# Design review: a minibinder against ribosomal RNA small subunit methyltransferase G

The binder covers a surface formed by two stretches of ribosomal RNA small subunit methyltransferase G from Bacillota. One presents glutamate, histidine and tyrosine where a helix runs into a loop. The other, near the C-terminus, is rich in proline, lysine and arginine.

Target sequence: MSKNLTFAELIKQGGQELNLNLDKKAVLLFETYKDLLLEWNQRINLTSITDVNEIAIKHFLDSLIILGEIEVKVQCRVVDIGTGAGFPGIPLKIARPDLNVVLVDSLQKRVAFLREVIDKLQLKNIEVYHGRAEELGHYPEFRESFDLAVARAVAKMPVLVEYNLPFVRVGGQFVAFKGPESDEEVKLAANAVFELGAELEEAKETYLPFIGDRRSLIIYRKTKHTPPKYPRRPGLPEKKPLGV

Starting binder, 67 residues: PSEILRRVLANPKLMERLGAIFVDDDEDDDEDARLRSFQRVAAAWGVNGVTLDDYRYIKAVIAELNQ

All structures and effects on binding described here come from computational prediction, and none is measured. Each round alters the parent sequence, meaning the best binder up to that point.

## Round 1: p.Ile21Leu

Ile21, in the binder's second helix, only grazes target Arg233. Relative to the parent sequence, p.Ile21Leu is predicted to bind better, and it is kept. Leucine rests against Arg233, and binder Asp26 gains a salt bridge to target Lys239. Moving the branch away from the backbone may help the side chain reach the arginine's aliphatic stem.

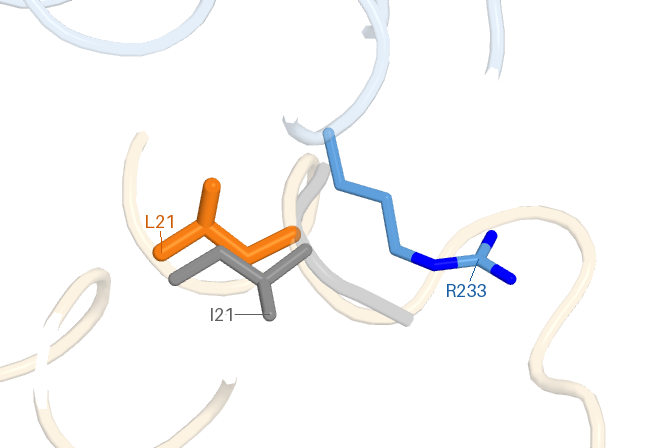
The site of p.Ile21Leu with target Arg233, showing the old side chain in gray, the new one in orange and the target in blue. Throughout, dashed lines are the polar contacts of just the one model drawn; the description keeps to bonds found in a majority of the models.

## Round 2: p.Arg17His

Binder Arg17, in the second helix, lies against target His138, Arg143 and Pro228, its positive charge close to that of Arg143. Computationally, the binder carrying p.Arg17His compares favorably with the parent sequence and replaces it. Histidine keeps these neighbors and hydrogen-bonds to His138, which binder Val41 now also touches. The new bond and reduced repulsion plausibly both contribute.

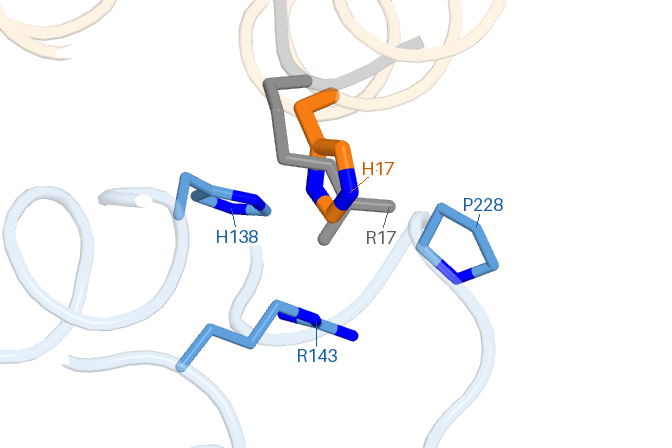
The site of p.Arg17His with target His138, Arg143 and Pro228.

## Round 3: p.Ala20Lys

Binder Ala20, also in the second helix, sits against target Lys229. The predicted change in binding for p.Ala20Lys is a large decrease, so alanine stays. The variant cannot be placed reliably on the target, though crowding and repulsion from Lys229 are reasonable suspects.

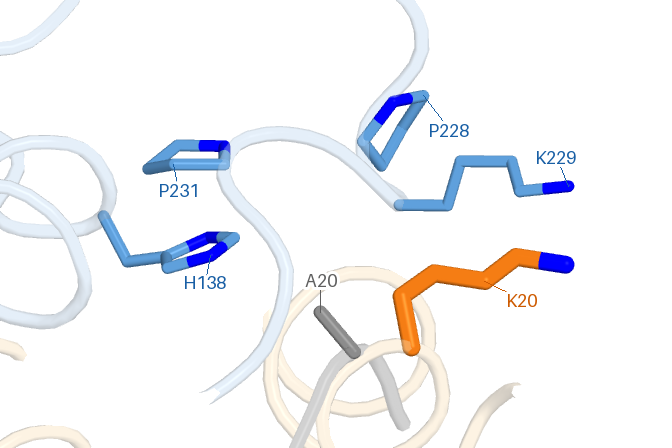
The site of p.Ala20Lys with target His138, Pro228, Lys229 and Pro231.

## Round 4: p.Asp29Gln

Asp29, in the binder's acidic loop, has no lasting target contact at this stage. The prediction for p.Asp29Gln is that it does little to binding, and it is set aside. Glutamine merely brushes target Arg233 and Pro234, apparently too lightly to matter.

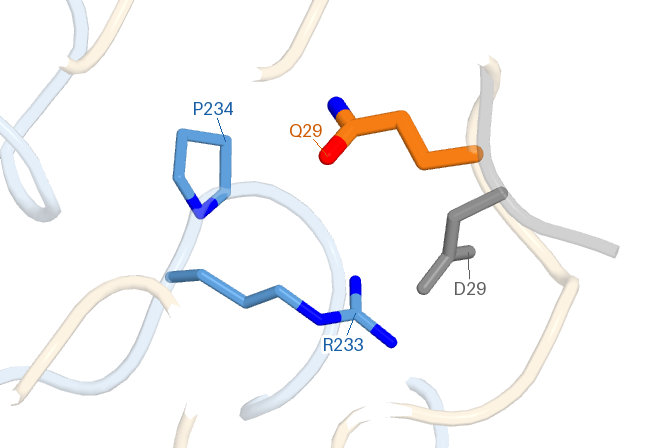
The site of p.Asp29Gln with target Arg233 and Pro234.

## Round 5: p.Arg34Leu

Arg34, in the binder's third helix, leans on target Arg233, which is also positively charged. For this binder, p.Arg34Leu is predicted to help binding, and it carries forward. Leucine still contacts Arg233, probably preserving the packing without the electrostatic cost.

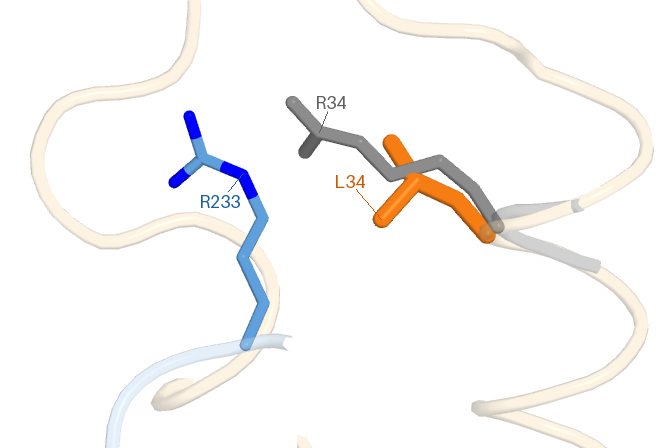
The site of p.Arg34Leu with target Arg233.

## Round 6: p.Leu9Thr

Leu9, in the binder's first helix, makes no persistent contact with the target. Relative to the parent sequence, p.Leu9Thr is expected to bind about the same, and leucine stays. Threonine finds no partner either, consistent with a position outside the interface.

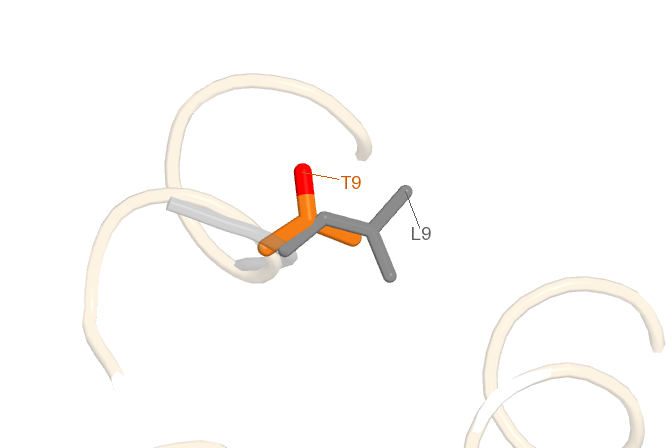
The site of p.Leu9Thr, with no target residue near enough to draw.

## Round 7: p.Arg40Gly and p.Ala44Met

In the binder's third helix, Arg40 forms a salt bridge with target Glu135, and Ala44 rests on target Tyr139. Computationally, the binder carrying p.Arg40Gly and p.Ala44Met compares very unfavorably with the parent sequence, and both are dropped. Glycine loses the bridge, methionine still touches Tyr139, and the intermittent pairing of binder Asp26 with target Lys239 returns. Lost charge pairing, a helix loosened by glycine or methionine's bulk could each be responsible, and this round cannot separate them.

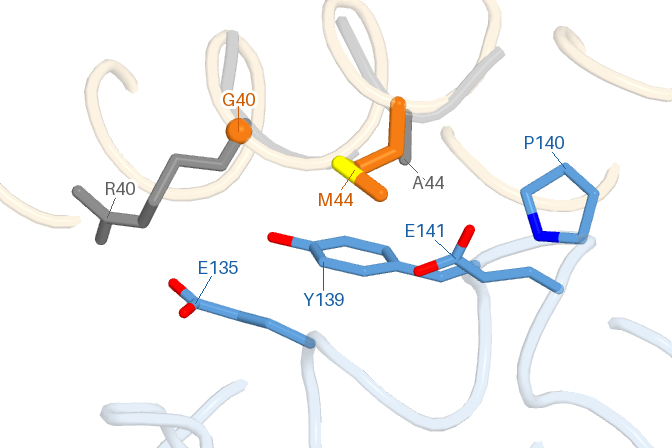
The sites of p.Arg40Gly and p.Ala44Met with target Glu135, Tyr139, Pro140 and Glu141.

## Round 8: p.Glu16Asp

Binder Glu16, in the second helix, lies against target Pro228. The predicted call on p.Glu16Asp is no appreciable effect on binding, so the parent sequence stands. Aspartate also reaches Pro228, suggesting that the extra length is unnecessary.

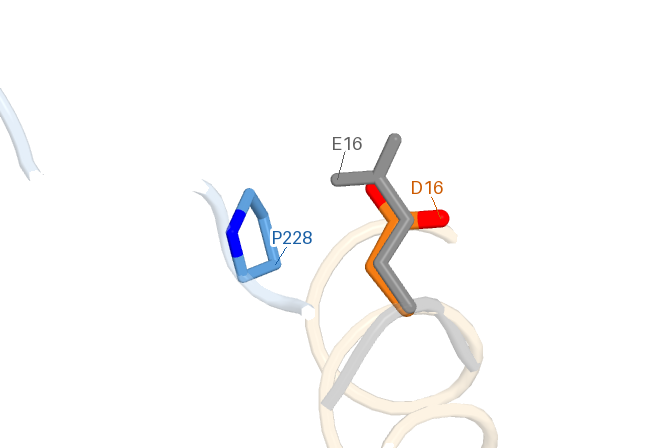
The site of p.Glu16Asp with target Pro228.

## Round 9: p.Ala20Ile

Binder Ala20 meets target Lys229 with only a methyl group for a side chain. The computed change in binding for p.Ala20Ile is a steep decrease, and the substitution is rejected. Isoleucine touches target His138, Lys229 and Arg233, but binder Leu21 and Leu34 come off Arg233, and binder Val23 leaves target Arg232. Since lysine also fares badly here, bulk that displaces neighboring contacts is a likelier shared cause than charge.

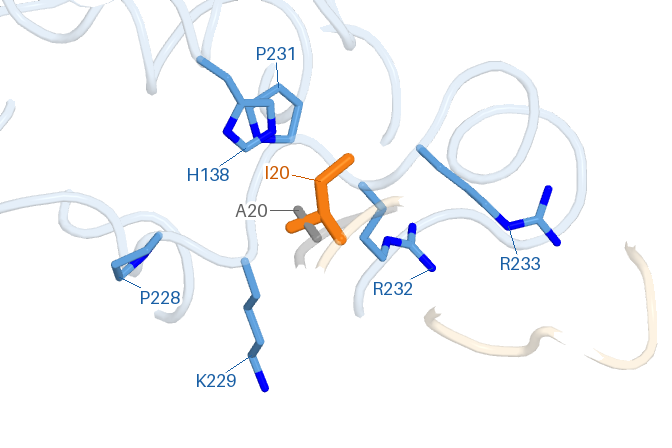
The site of p.Ala20Ile with target residues including His138, Lys229, Arg232 and Arg233.

## Round 10: p.Ala44Ile

Binder Ala44, which contacts target Tyr139, now changes alone. For this binder, p.Ala44Ile is expected to hinder binding severely, and alanine remains. No dependable bound arrangement emerges, so contacts cannot explain the loss. Limited room beside Tyr139 would fit both this result and the round that includes methionine.

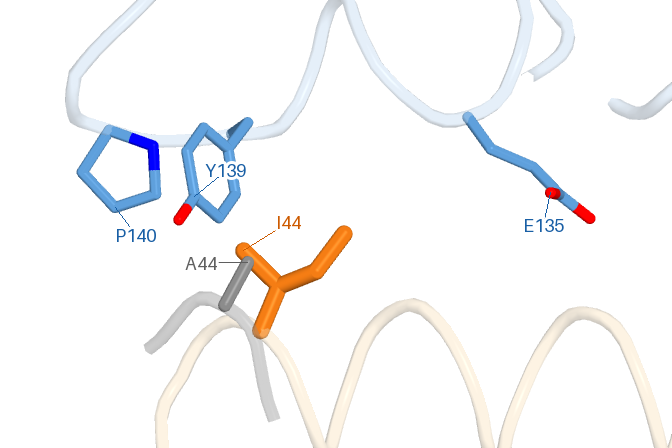
The site of p.Ala44Ile with target Glu135, Tyr139 and Pro140.

## Round 11: p.Asp24Tyr and p.Asp29Glu

In the binder's loop, Asp24 makes a backbone hydrogen bond to target Arg233, and Asp29 now forms a salt bridge with the same residue. Relative to the parent sequence, the variant with p.Asp24Tyr and p.Asp29Glu is predicted to bind worse, and neither is kept. Both positions disengage, binder Val23 loses its hold on target Arg232 and Arg233, and binder Leu34 leaves Arg233. The loop seems to shift as a unit, but either substitution could be the cause.

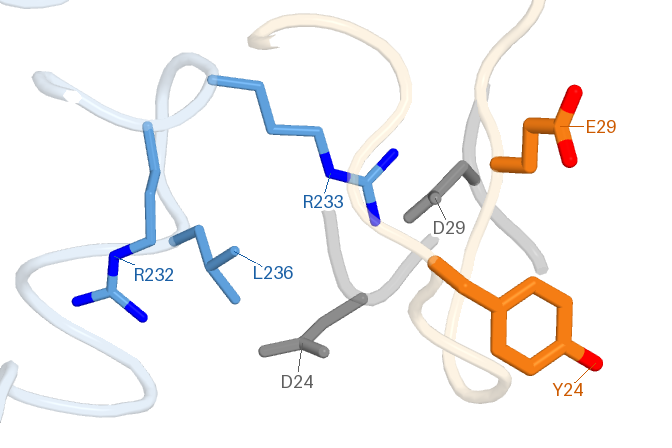
The sites of p.Asp24Tyr and p.Asp29Glu with target Arg232, Arg233 and Leu236.

## Round 12: p.Ser37Met

Binder Ser37, in the third helix, touches and hydrogen-bonds to target Glu135. Computationally, the binder carrying p.Ser37Met binds comparably to the parent sequence, which is retained. Methionine lies against target Glu135 and Pro234 without the hydrogen bond, while binder Leu21 and Leu34 lose contact with target Arg233. The added packing may offset these losses.

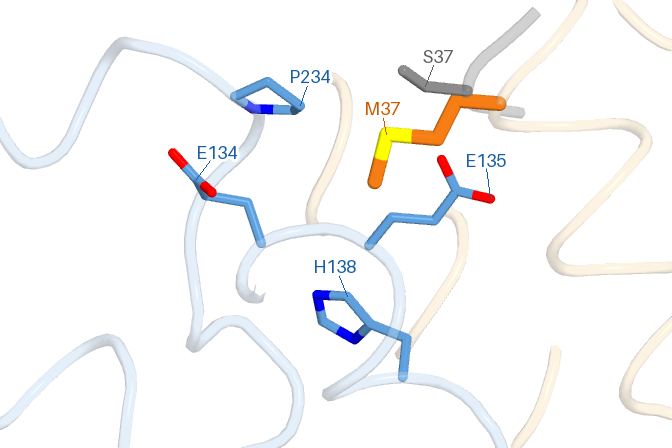
The site of p.Ser37Met with target Glu134, Glu135, His138 and Pro234.

## Round 13: p.Asp25Glu and p.Val41Ile

Binder Asp25, in the loop, skims target Arg233, while binder Val41, in the third helix, contacts target Glu135 and His138. The predicted change in binding for p.Asp25Glu with p.Val41Ile is an increase, and both join the parent sequence. Glu25 remains marginal, Ile41 keeps only the His138 contact, and binder Asp26 again pairs with target Lys239. A snugger fit against His138 or a better placed loop is possible, but neither substitution is tested alone.

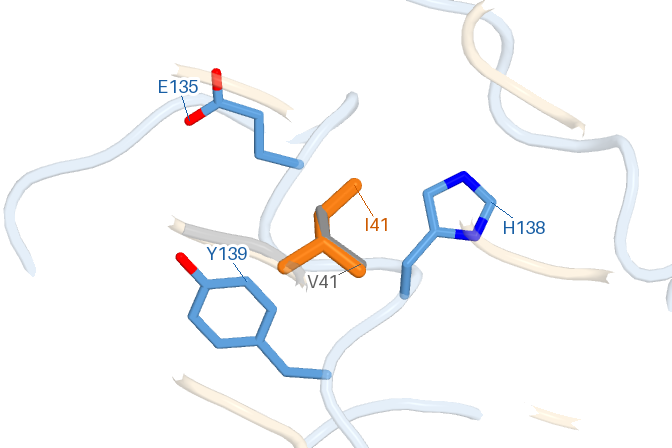
The site of p.Val41Ile with target Glu135, His138 and Tyr139.

## Round 14: p.Leu9Thr

In the updated parent sequence, binder Leu9 still has no regular partner on the target. The prediction for p.Leu9Thr is again essentially unchanged binding, and it is not adopted. Threonine likewise stays out of the interface, which probably accounts for the result.

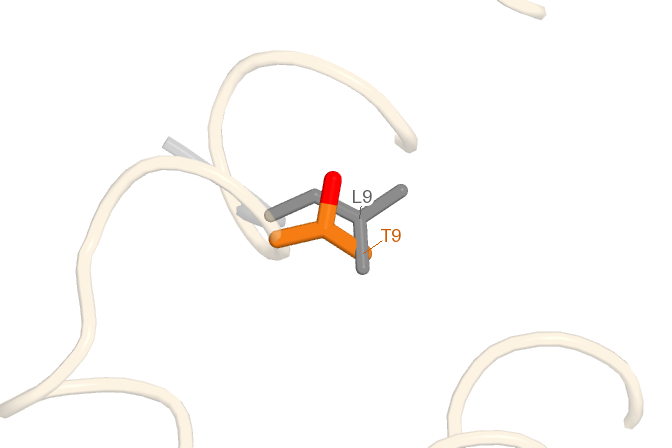
The site of p.Leu9Thr, with no target residue within drawing range.

## Round 15: p.Val23Ile

Binder Val23, in the loop, rests on target Arg232 and makes a backbone hydrogen bond to target Arg233. For this binder, p.Val23Ile is predicted to be neutral, so valine stays. Isoleucine preserves these interactions and also reaches target Lys229, suggesting that valine already supplies what matters here.

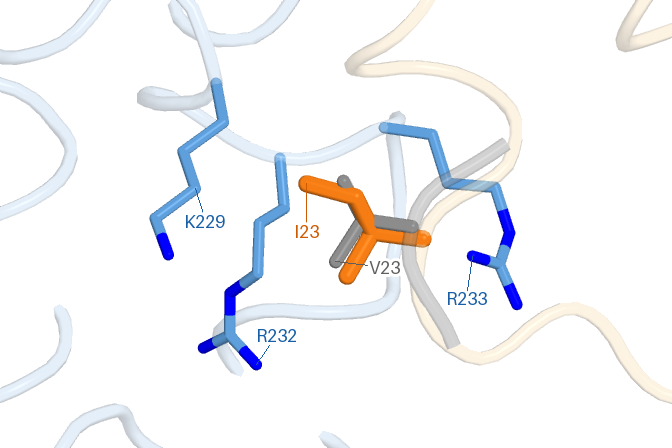
The site of p.Val23Ile with target Lys229, Arg232 and Arg233.

## Round 16: p.His17Tyr and p.Trp45Phe

Binder His17 hydrogen-bonds to target His138 and nestles among target His138, Arg143 and Pro228. Binder Trp45, in the third helix, bonds to the His138 backbone and lies on target Pro140. Computationally, the binder carrying p.His17Tyr and p.Trp45Phe binds far less favorably than the parent sequence, and both are discarded. The new rings keep the packing partners but lose the hydrogen bonds. Those bonds therefore appear important, though the share of each is unknown.

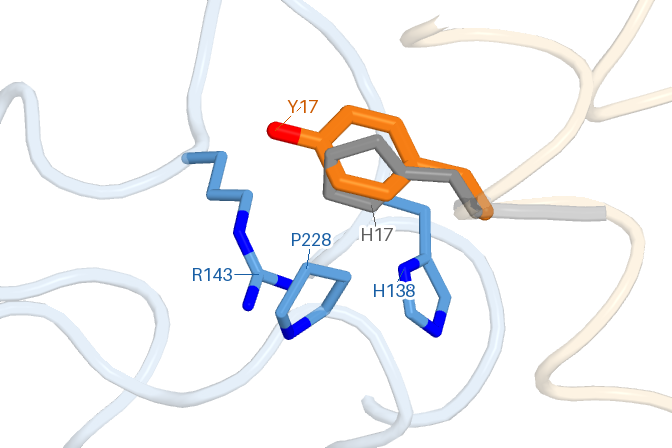
The site of p.His17Tyr with target His138, Arg143 and Pro228.

## Round 17: p.Glu16Ala

Binder Glu16 still contacts target Pro228. The modelled change in binding for p.Glu16Ala is negligible, and glutamate remains. Alanine, like aspartate, maintains the contact, so neither charge nor length seems essential.

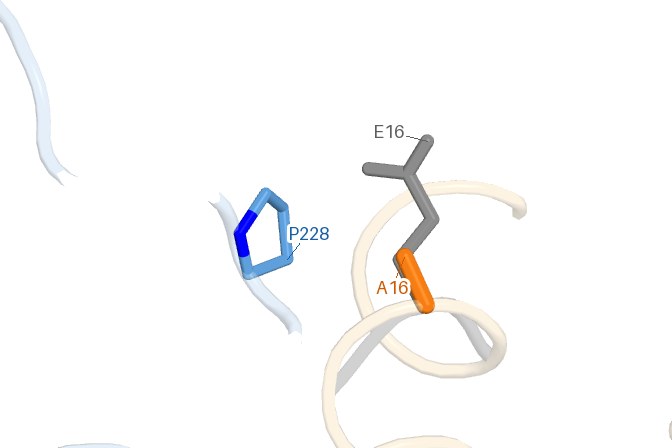
The site of p.Glu16Ala with target Pro228.

## Round 18: p.Ile41Leu

Binder Ile41 sits against target His138. The predicted call on p.Ile41Leu is reduced binding, so isoleucine stays. Leucine touches both His138 and target Tyr139, but binder Leu21 and Leu34 lose target Arg233, and binder Val23 loses target Arg232. The different branching may tilt the binder away from that basic loop.

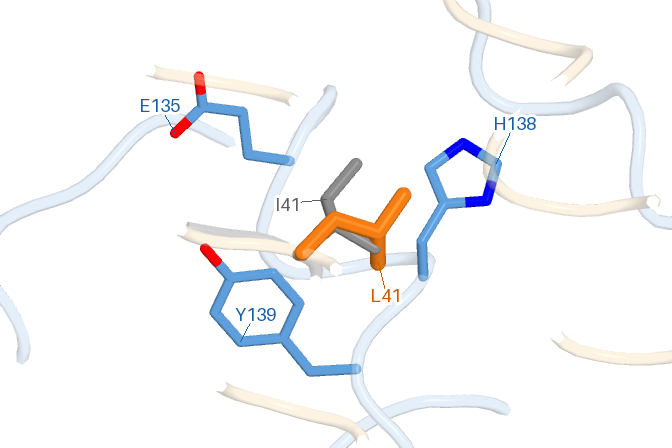
The site of p.Ile41Leu with target Glu135, His138 and Tyr139.

## The design with p.Arg17His, p.Ile21Leu, p.Asp25Glu, p.Arg34Leu and p.Val41Ile

The best design in the series is the round 13 variant. It is predicted to bind far better than the starting binder, and its interface is modelled with confidence.

Final sequence: PSEILRRVLANPKLMEHLGALFVDEDEDDDEDALLRSFQRIAAAWGVNGVTLDDYRYIKAVIAELNQ

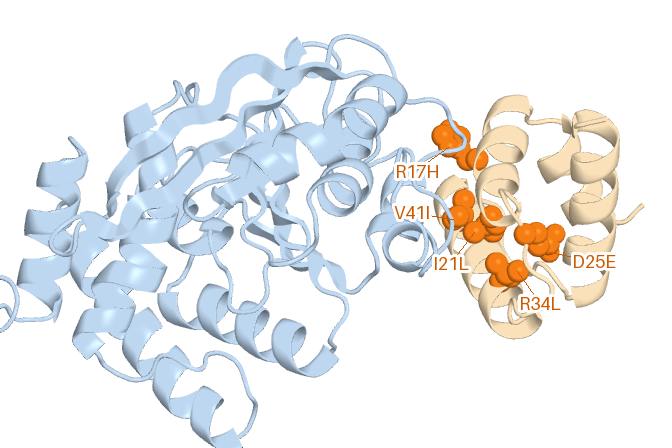
The whole final complex, with the target in pale blue, the binder in pale orange and side chains that differ from the start as orange spheres.

Around target His138, the predictions favor binder rings that can hydrogen-bond, His17 and Trp45, supported by isoleucine in preference to leucine at position 41. Around target Arg233, they favor uncharged packing from binder Leu21 and Leu34, plus an acidic loop that keeps the backbone bonds of Val23 and Asp24. Binder Arg40, Asp26 and Asp29 pair with target Glu135, Lys239 and Arg233 respectively, although the loop bridges come and go and no bridge's value is isolated.

Binder positions 20 and 44 do best with alanine among the residues tried, while positions 9, 16, 23 and 37 tolerate their substitutions without gain. The predictions argue against bulk at those alanines, positive charge beside target Arg143 or Arg233, and aromatic replacements that give up the hydrogen bonds to target His138.